Q: The target is the putative ribosomal protein YlxQ from Bacillota, or possibly one domain of it: MTPNKILSLLGMAQKAGKISGGAFQVEQSVKSKKARLVIISEDMSERSAKQYKDMCSYHKVPLVKYGDMESLGHAIGKEYRAAVAVNDAGFAESLLKLINASDNGGSRING

The starting antibody Fv is: VH: QVQLVQSGAEVKKPGSSVKVSCKAFGGTLDRVGYSWVRQAPGQGLEWMGRINTIIGKTNYAQKFQGRVTLIADKSTNTAYMELSSLRSEDTAVYYCAGWTFINEVIAISIWGQGTMVTVSS VL: DIQMTQSPSSLSASVGDRVTITCRASQGISNHLAWYQQKPEKAPKSLIYAASSLQSGVPSRFSGSGSGTDFTLTISSLQPEDFATYYCQQNYGRTSTFGGGTKVEIK

A: All structures and changes in binding described here are computed, and none has been checked by experiment.

Q: Numbering sequentially along each chain, light-chain His32 rests against target Tyr80. What does p.His32Met do?

A: Predicted affinity is essentially unchanged, so the starting sequence remains the working design. Methionine touches target Glu79 as well as Tyr80, but the backbone of light-chain Gly93 loses its hydrogen bond to Tyr80. The gain and loss may cancel.

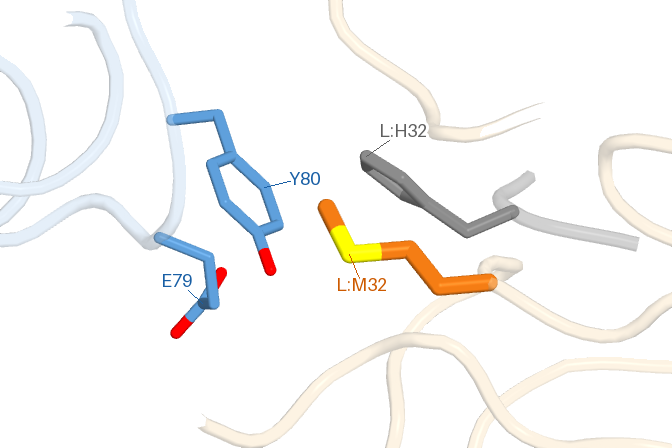
Light-chain p.His32Met is shown with the old side chain gray, the new one orange, and target Glu79 and Tyr80 blue. Only one of the repeated predictions is pictured each time, with dashes for its possible hydrogen bonds; the text goes by what most predictions agree on, which may be fewer bonds.

Q: Heavy-chain Phe101, in CDR-H3, lies against target Met69 and Tyr80. What about p.Phe101Tyr?

A: The predicted effect is positive, and this becomes the working design. Tyrosine keeps those contacts, while heavy-chain Glu104 reaches target Met69 and the light-chain Asn91 backbone hydrogen-bonds to target Tyr80. Heavy-chain Leu29 eases away from target Glu46. The added hydroxyl has no evident partner, so it may help by subtly repositioning the loops.

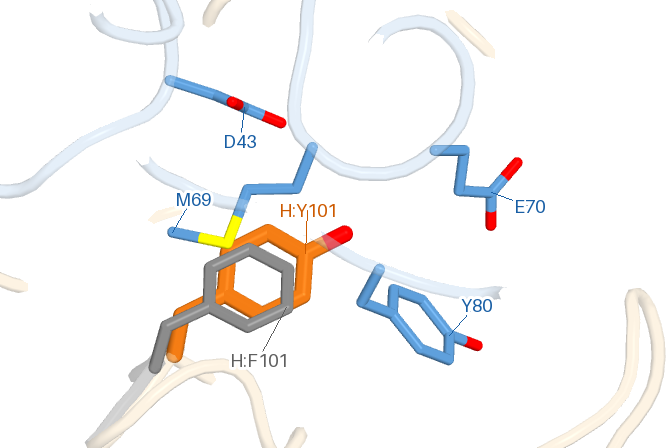
Heavy-chain p.Phe101Tyr appears with target Asp43, Met69, Glu70 and Tyr80.

Q: And heavy-chain p.Ile54Leu, where CDR-H2 meets target Asp43?

A: This design is predicted to bind worse, so isoleucine stays. Leucine still meets Asp43, and heavy-chain Leu29, Asp30 and Ile55 gain contacts. However, heavy-chain Tyr101 and light-chain Asn91 lose their hold on target Tyr80. Moving the side chain's branch point may tilt the antibody away from that ring.

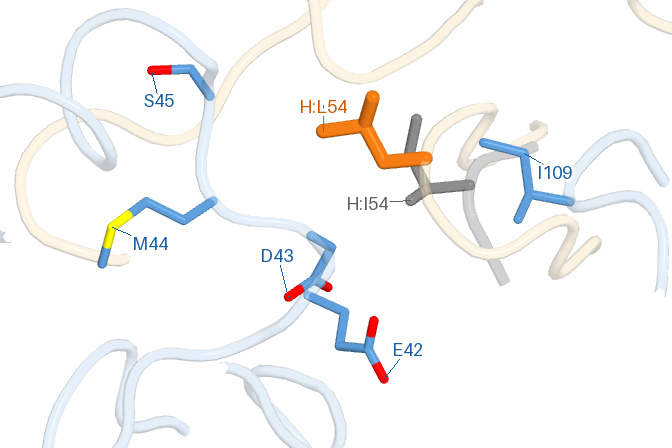
Heavy-chain p.Ile54Leu is drawn near target Glu42, Asp43, Met44 and Ser45.

Q: Heavy-chain Ile55 touches target Asp68. Heavy-chain Glu104 sits against target Met69, Arg81 and Ala82, with a salt bridge to Arg81 and a hydrogen bond to the Ala82 backbone. How does p.Ile55Lys/p.Glu104Leu fare?

A: Predicted affinity is much lower, and the pair is dropped. No reliable binding arrangement emerges. Leucine cannot make glutamate's polar bonds, but this design alone cannot separate the two mutations.

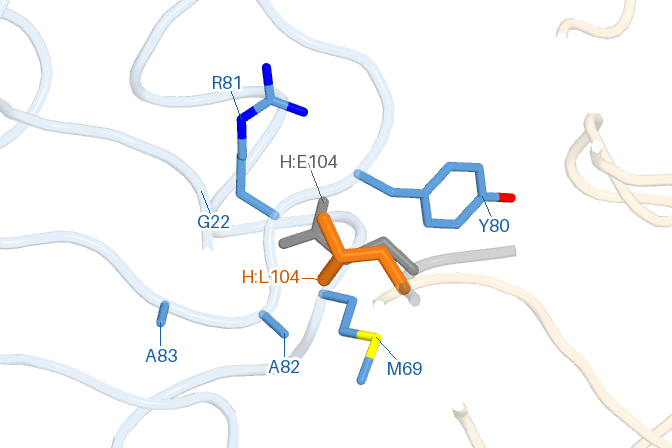
Heavy-chain p.Glu104Leu is shown among target Met69, Tyr80, Arg81 and Ala82.

Q: What if heavy-chain p.Tyr101Ala removes the ring that touches target Met69 and Tyr80?

A: That is expected to reduce affinity sharply, so tyrosine stays. The antibody's placement becomes uncertain, plausibly because a methyl group cannot fill the space the ring occupied.

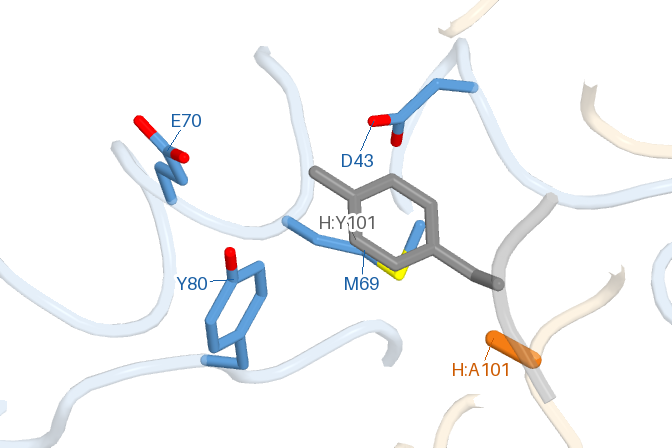
Target Met69 and Tyr80 accompany heavy-chain p.Tyr101Ala.

Q: What about heavy-chain p.Glu104Leu alone, replacing the partner of target Arg81 and Ala82?

A: The predicted effect is strongly negative, and glutamate is retained. Again there is no dependable complex, so this mutation is damaging even without the change at heavy-chain position 55. A hydrophobic side chain probably leaves the target's polar groups unsatisfied.

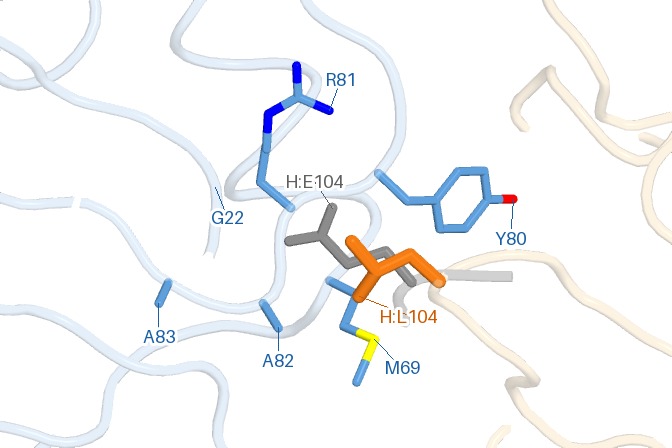
Heavy-chain p.Glu104Leu appears beside target Gly22, Met69, Arg81 and Ala82.

Q: Heavy-chain Lys57 forms a salt bridge with target Glu70, and light-chain Gly93 grazes target Tyr80. What happens with heavy-chain p.Lys57Asn/p.Glu104Trp plus light-chain p.Gly93Lys?

A: The design is predicted to bind far worse and is set aside. Its contacts cannot be placed with confidence. Losing Glu104's polar bonds is a plausible cause, though the other mutations may contribute.

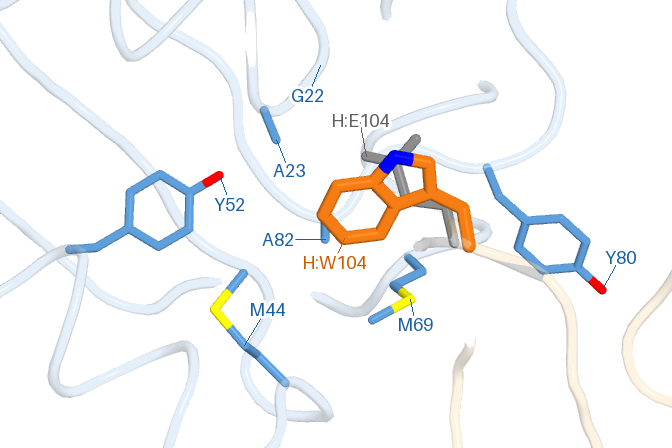
Heavy-chain p.Glu104Trp is drawn with target Gly22, Ala23, Met69, Tyr80 and Ala82.

Q: How does heavy-chain p.Tyr101Ile do at the contact with target Met69 and Tyr80?

A: Predicted affinity is far lower, leaving the working design as it is. No convincing complex forms, which suggests that hydrophobicity is insufficient here: a short, branched side chain lacks a ring's reach and flat face.

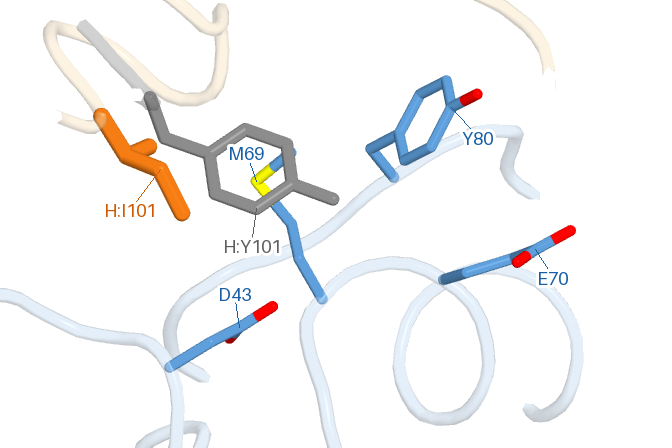
Heavy-chain p.Tyr101Ile is shown with target Met69, Glu70 and Tyr80.

Q: Heavy-chain Leu29 only brushes target Glu46. Light-chain Tyr92 leans on target Glu79 and hydrogen-bonds through its backbone to target Tyr80. What of heavy-chain p.Leu29Asp with light-chain p.Tyr92Thr?

A: Together they are expected to enhance affinity, and both enter the working design. Asp29 has no stable target contact, while Thr92 keeps Glu79 but loses the hydrogen bond. On the heavy chain, Lys57 gains a salt bridge to target Asp68, Asn59 a hydrogen bond to target Glu70, and Ile106 a contact with target Tyr80, while Glu104 leaves target Met69. The interface seems to resettle, and neither mutation can be credited alone.

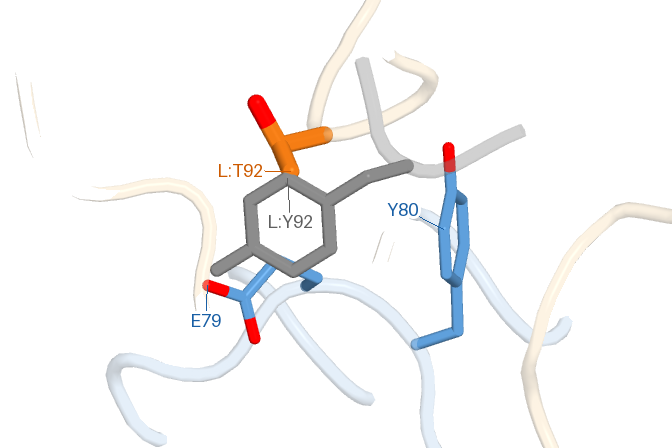
Light-chain p.Tyr92Thr appears beside target Glu79 and Tyr80.

Q: Heavy-chain Glu104 now touches target Tyr80 and still bonds to Arg81 and Ala82, while light-chain His32 meets target Glu79 and Tyr80. What follows from heavy-chain p.Glu104Gly with light-chain p.His32Phe?

A: The predicted effect is heavily negative, so neither is kept. The binding arrangement is unresolved. Glycine removes the carboxylate and may loosen CDR-H3, but phenylalanine could also be costly.

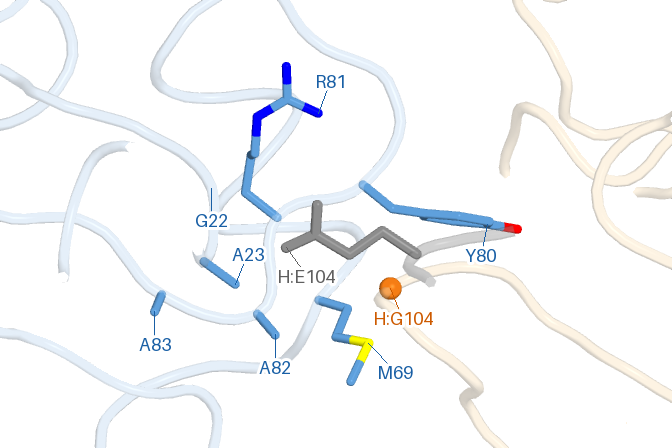
Heavy-chain p.Glu104Gly is drawn among target Tyr80, Arg81, Ala82 and Ala83.

Q: Heavy-chain Ile54 still touches target Asp43. What does p.Ile54Asn do?

A: It is expected to reduce affinity greatly, and isoleucine remains. No trustworthy structure of the complex results. Although Asp43 is charged, this spot may need a snug nonpolar shape more than a hydrogen-bond donor.

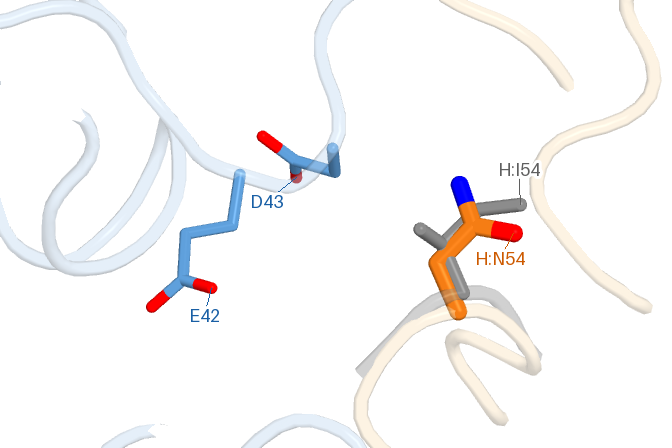
Heavy-chain p.Ile54Asn is overlaid on the earlier design's pose, beside target Glu42 and Asp43.

Q: And heavy-chain p.Ser109Gly, at a CDR-H3 position without lasting target contact?

A: The predicted effect is neutral, so serine stays. Glycine does not engage the target either, which probably explains the indifference.

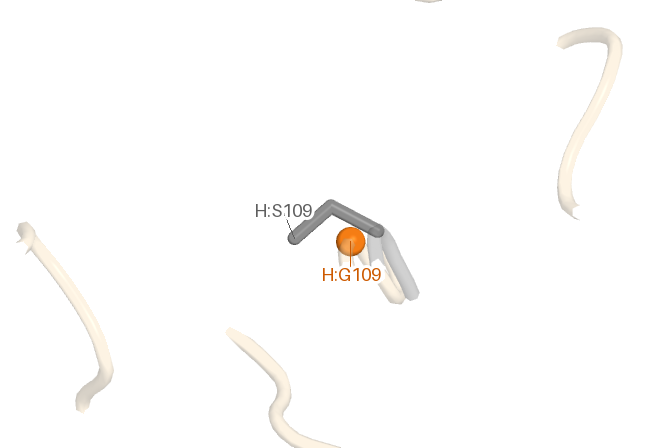
Heavy-chain p.Ser109Gly is shown with no target residue near enough to draw.

Q: In CDR-L3, the light-chain Asn91 backbone hydrogen-bonds to target Tyr80. What about p.Asn91Gly?

A: Predicted affinity is about the same, and the mutation is not adopted. The bond survives, as a backbone interaction can without a side chain.

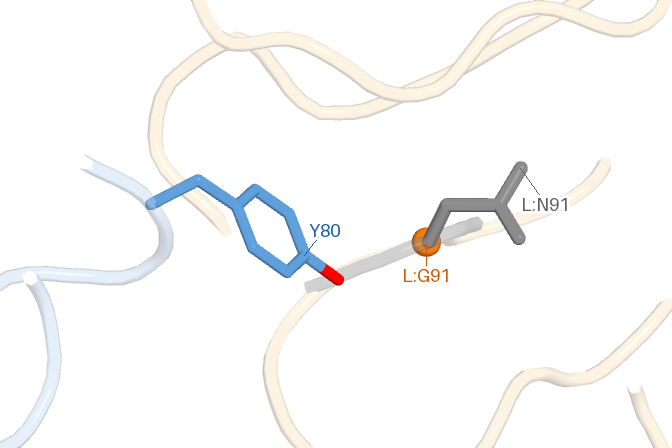
Light-chain p.Asn91Gly appears with target Tyr80.

Q: And light-chain p.Asn91Ser, at that same backbone contact?

A: This design is predicted to bind better and becomes the working design. The bond persists, while heavy-chain Glu104 stops touching target Tyr80. These contacts do not explain why serine outperforms both asparagine and glycine.

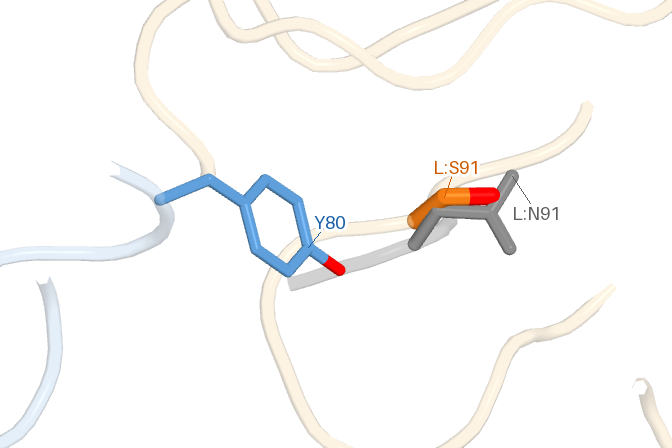
Target Tyr80 is drawn beside light-chain p.Asn91Ser.

Q: On the heavy chain, Val32 has no consistent target contact, Ile54 meets target Asp43, and Asn59 hydrogen-bonds to target Glu70. How does p.Val32Gly/p.Ile54Val/p.Asn59Phe fare?

A: Predicted affinity is higher, and all three carry forward. Gly32 stays out of contact, Val54 keeps Asp43, and Phe59 lies against Glu70, which light-chain Arg94 now touches too. Heavy-chain Glu104 loses its salt bridge to target Arg81. Valine shares isoleucine's branching next to the backbone, which may preserve the fit, but the individual contributions are unknown.

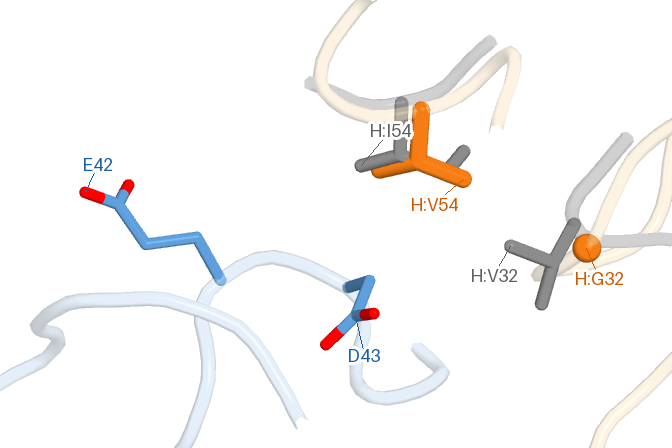
Heavy-chain p.Val32Gly/p.Ile54Val is shown with target Glu42 and Asp43.

Q: What does light-chain p.His32Tyr do where CDR-L1 meets target Glu79 and Tyr80?

A: It is predicted to bind much worse, so histidine stays. Tyrosine touches the same residues, the light-chain Gly93 backbone gains a hydrogen bond to target Glu79, and heavy-chain Ile55 loses target Glu42. That hardly explains so large a drop, although a bigger rigid ring may fit less easily than histidine or flexible methionine.

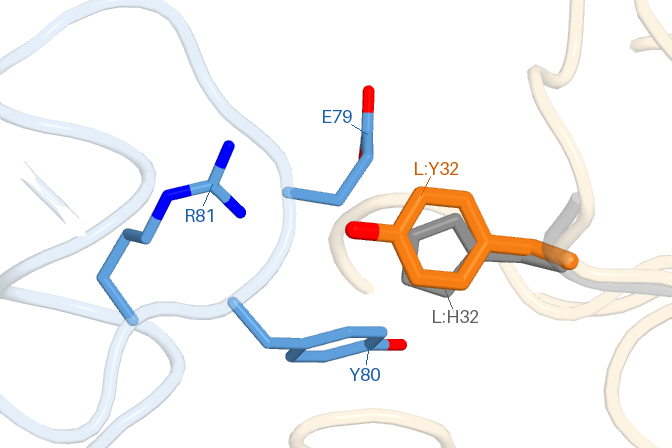
Light-chain p.His32Tyr appears with target Glu79, Tyr80 and Arg81.

Q: And heavy-chain p.Tyr101Leu, replacing the ring against target Met69 and Tyr80?

A: The predicted effect is severely negative, and tyrosine is kept. As with alanine and isoleucine, the antibody finds no reliable placement, pointing to a need for an aromatic ring.

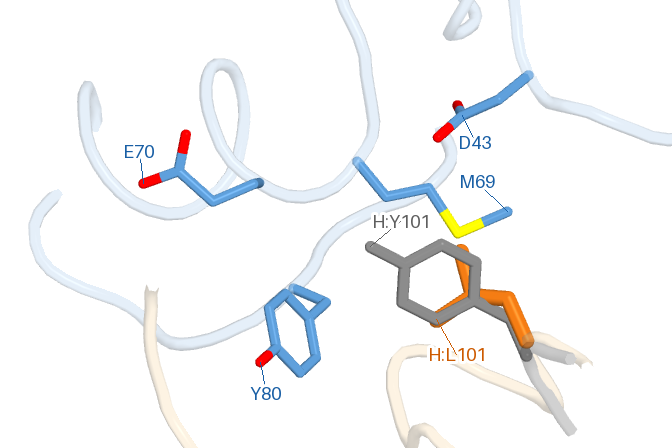
Heavy-chain p.Tyr101Leu is overlaid on the earlier design's pose, near target Met69 and Tyr80.

Q: Which design is best overall?

A: It combines heavy-chain p.Leu29Asp/p.Val32Gly/p.Ile54Val/p.Asn59Phe/p.Phe101Tyr with light-chain p.Asn91Ser/p.Tyr92Thr. It is predicted to bind far better than the start, with a confidently modelled interface. Its sequence is: VH: QVQLVQSGAEVKKPGSSVKVSCKAFGGTDDRGGYSWVRQAPGQGLEWMGRINTVIGKTFYAQKFQGRVTLIADKSTNTAYMELSSLRSEDTAVYYCAGWTYINEVIAISIWGQGTMVTVSS VL: DIQMTQSPSSLSASVGDRVTITCRASQGISNHLAWYQQKPEKAPKSLIYAASSLQSGVPSRFSGSGSGTDFTLTISSLQPEDFATYYCQQSTGRTSTFGGGTKVEIK

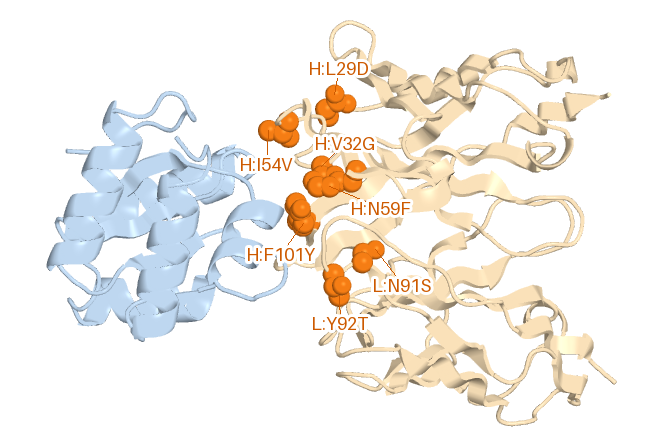
The whole final complex shows the target in pale blue, the binder in pale orange, and side chains that differ from the start as orange spheres.

Q: What does this target want from a binder?

A: The predictions favor two heavy-chain anchors in CDR-H3. Position 101 suits an aromatic ring, preferably tyrosine, against target Met69 and Tyr80. Position 104 suits glutamate, whose hydrogen bond to the target Ala82 backbone persists even after its salt bridge is lost.

Along the target's acidic patch of Glu42, Asp43, Asp68 and Glu70, they favor nonpolar packing beside positive charge. Heavy-chain position 54 takes isoleucine or valine, heavy-chain Ile55 and Phe59 add packing, and heavy-chain Lys57 and light-chain Arg94 supply salt bridges. Around target Glu79 and Tyr80, they favor light-chain His32 and Ser91, with the CDR-L3 backbone providing hydrogen bonds.

They argue against small or aliphatic residues at heavy-chain 101, leucine or asparagine at heavy-chain 54, tyrosine at light-chain 32, and giving up the carboxylate at heavy-chain 104.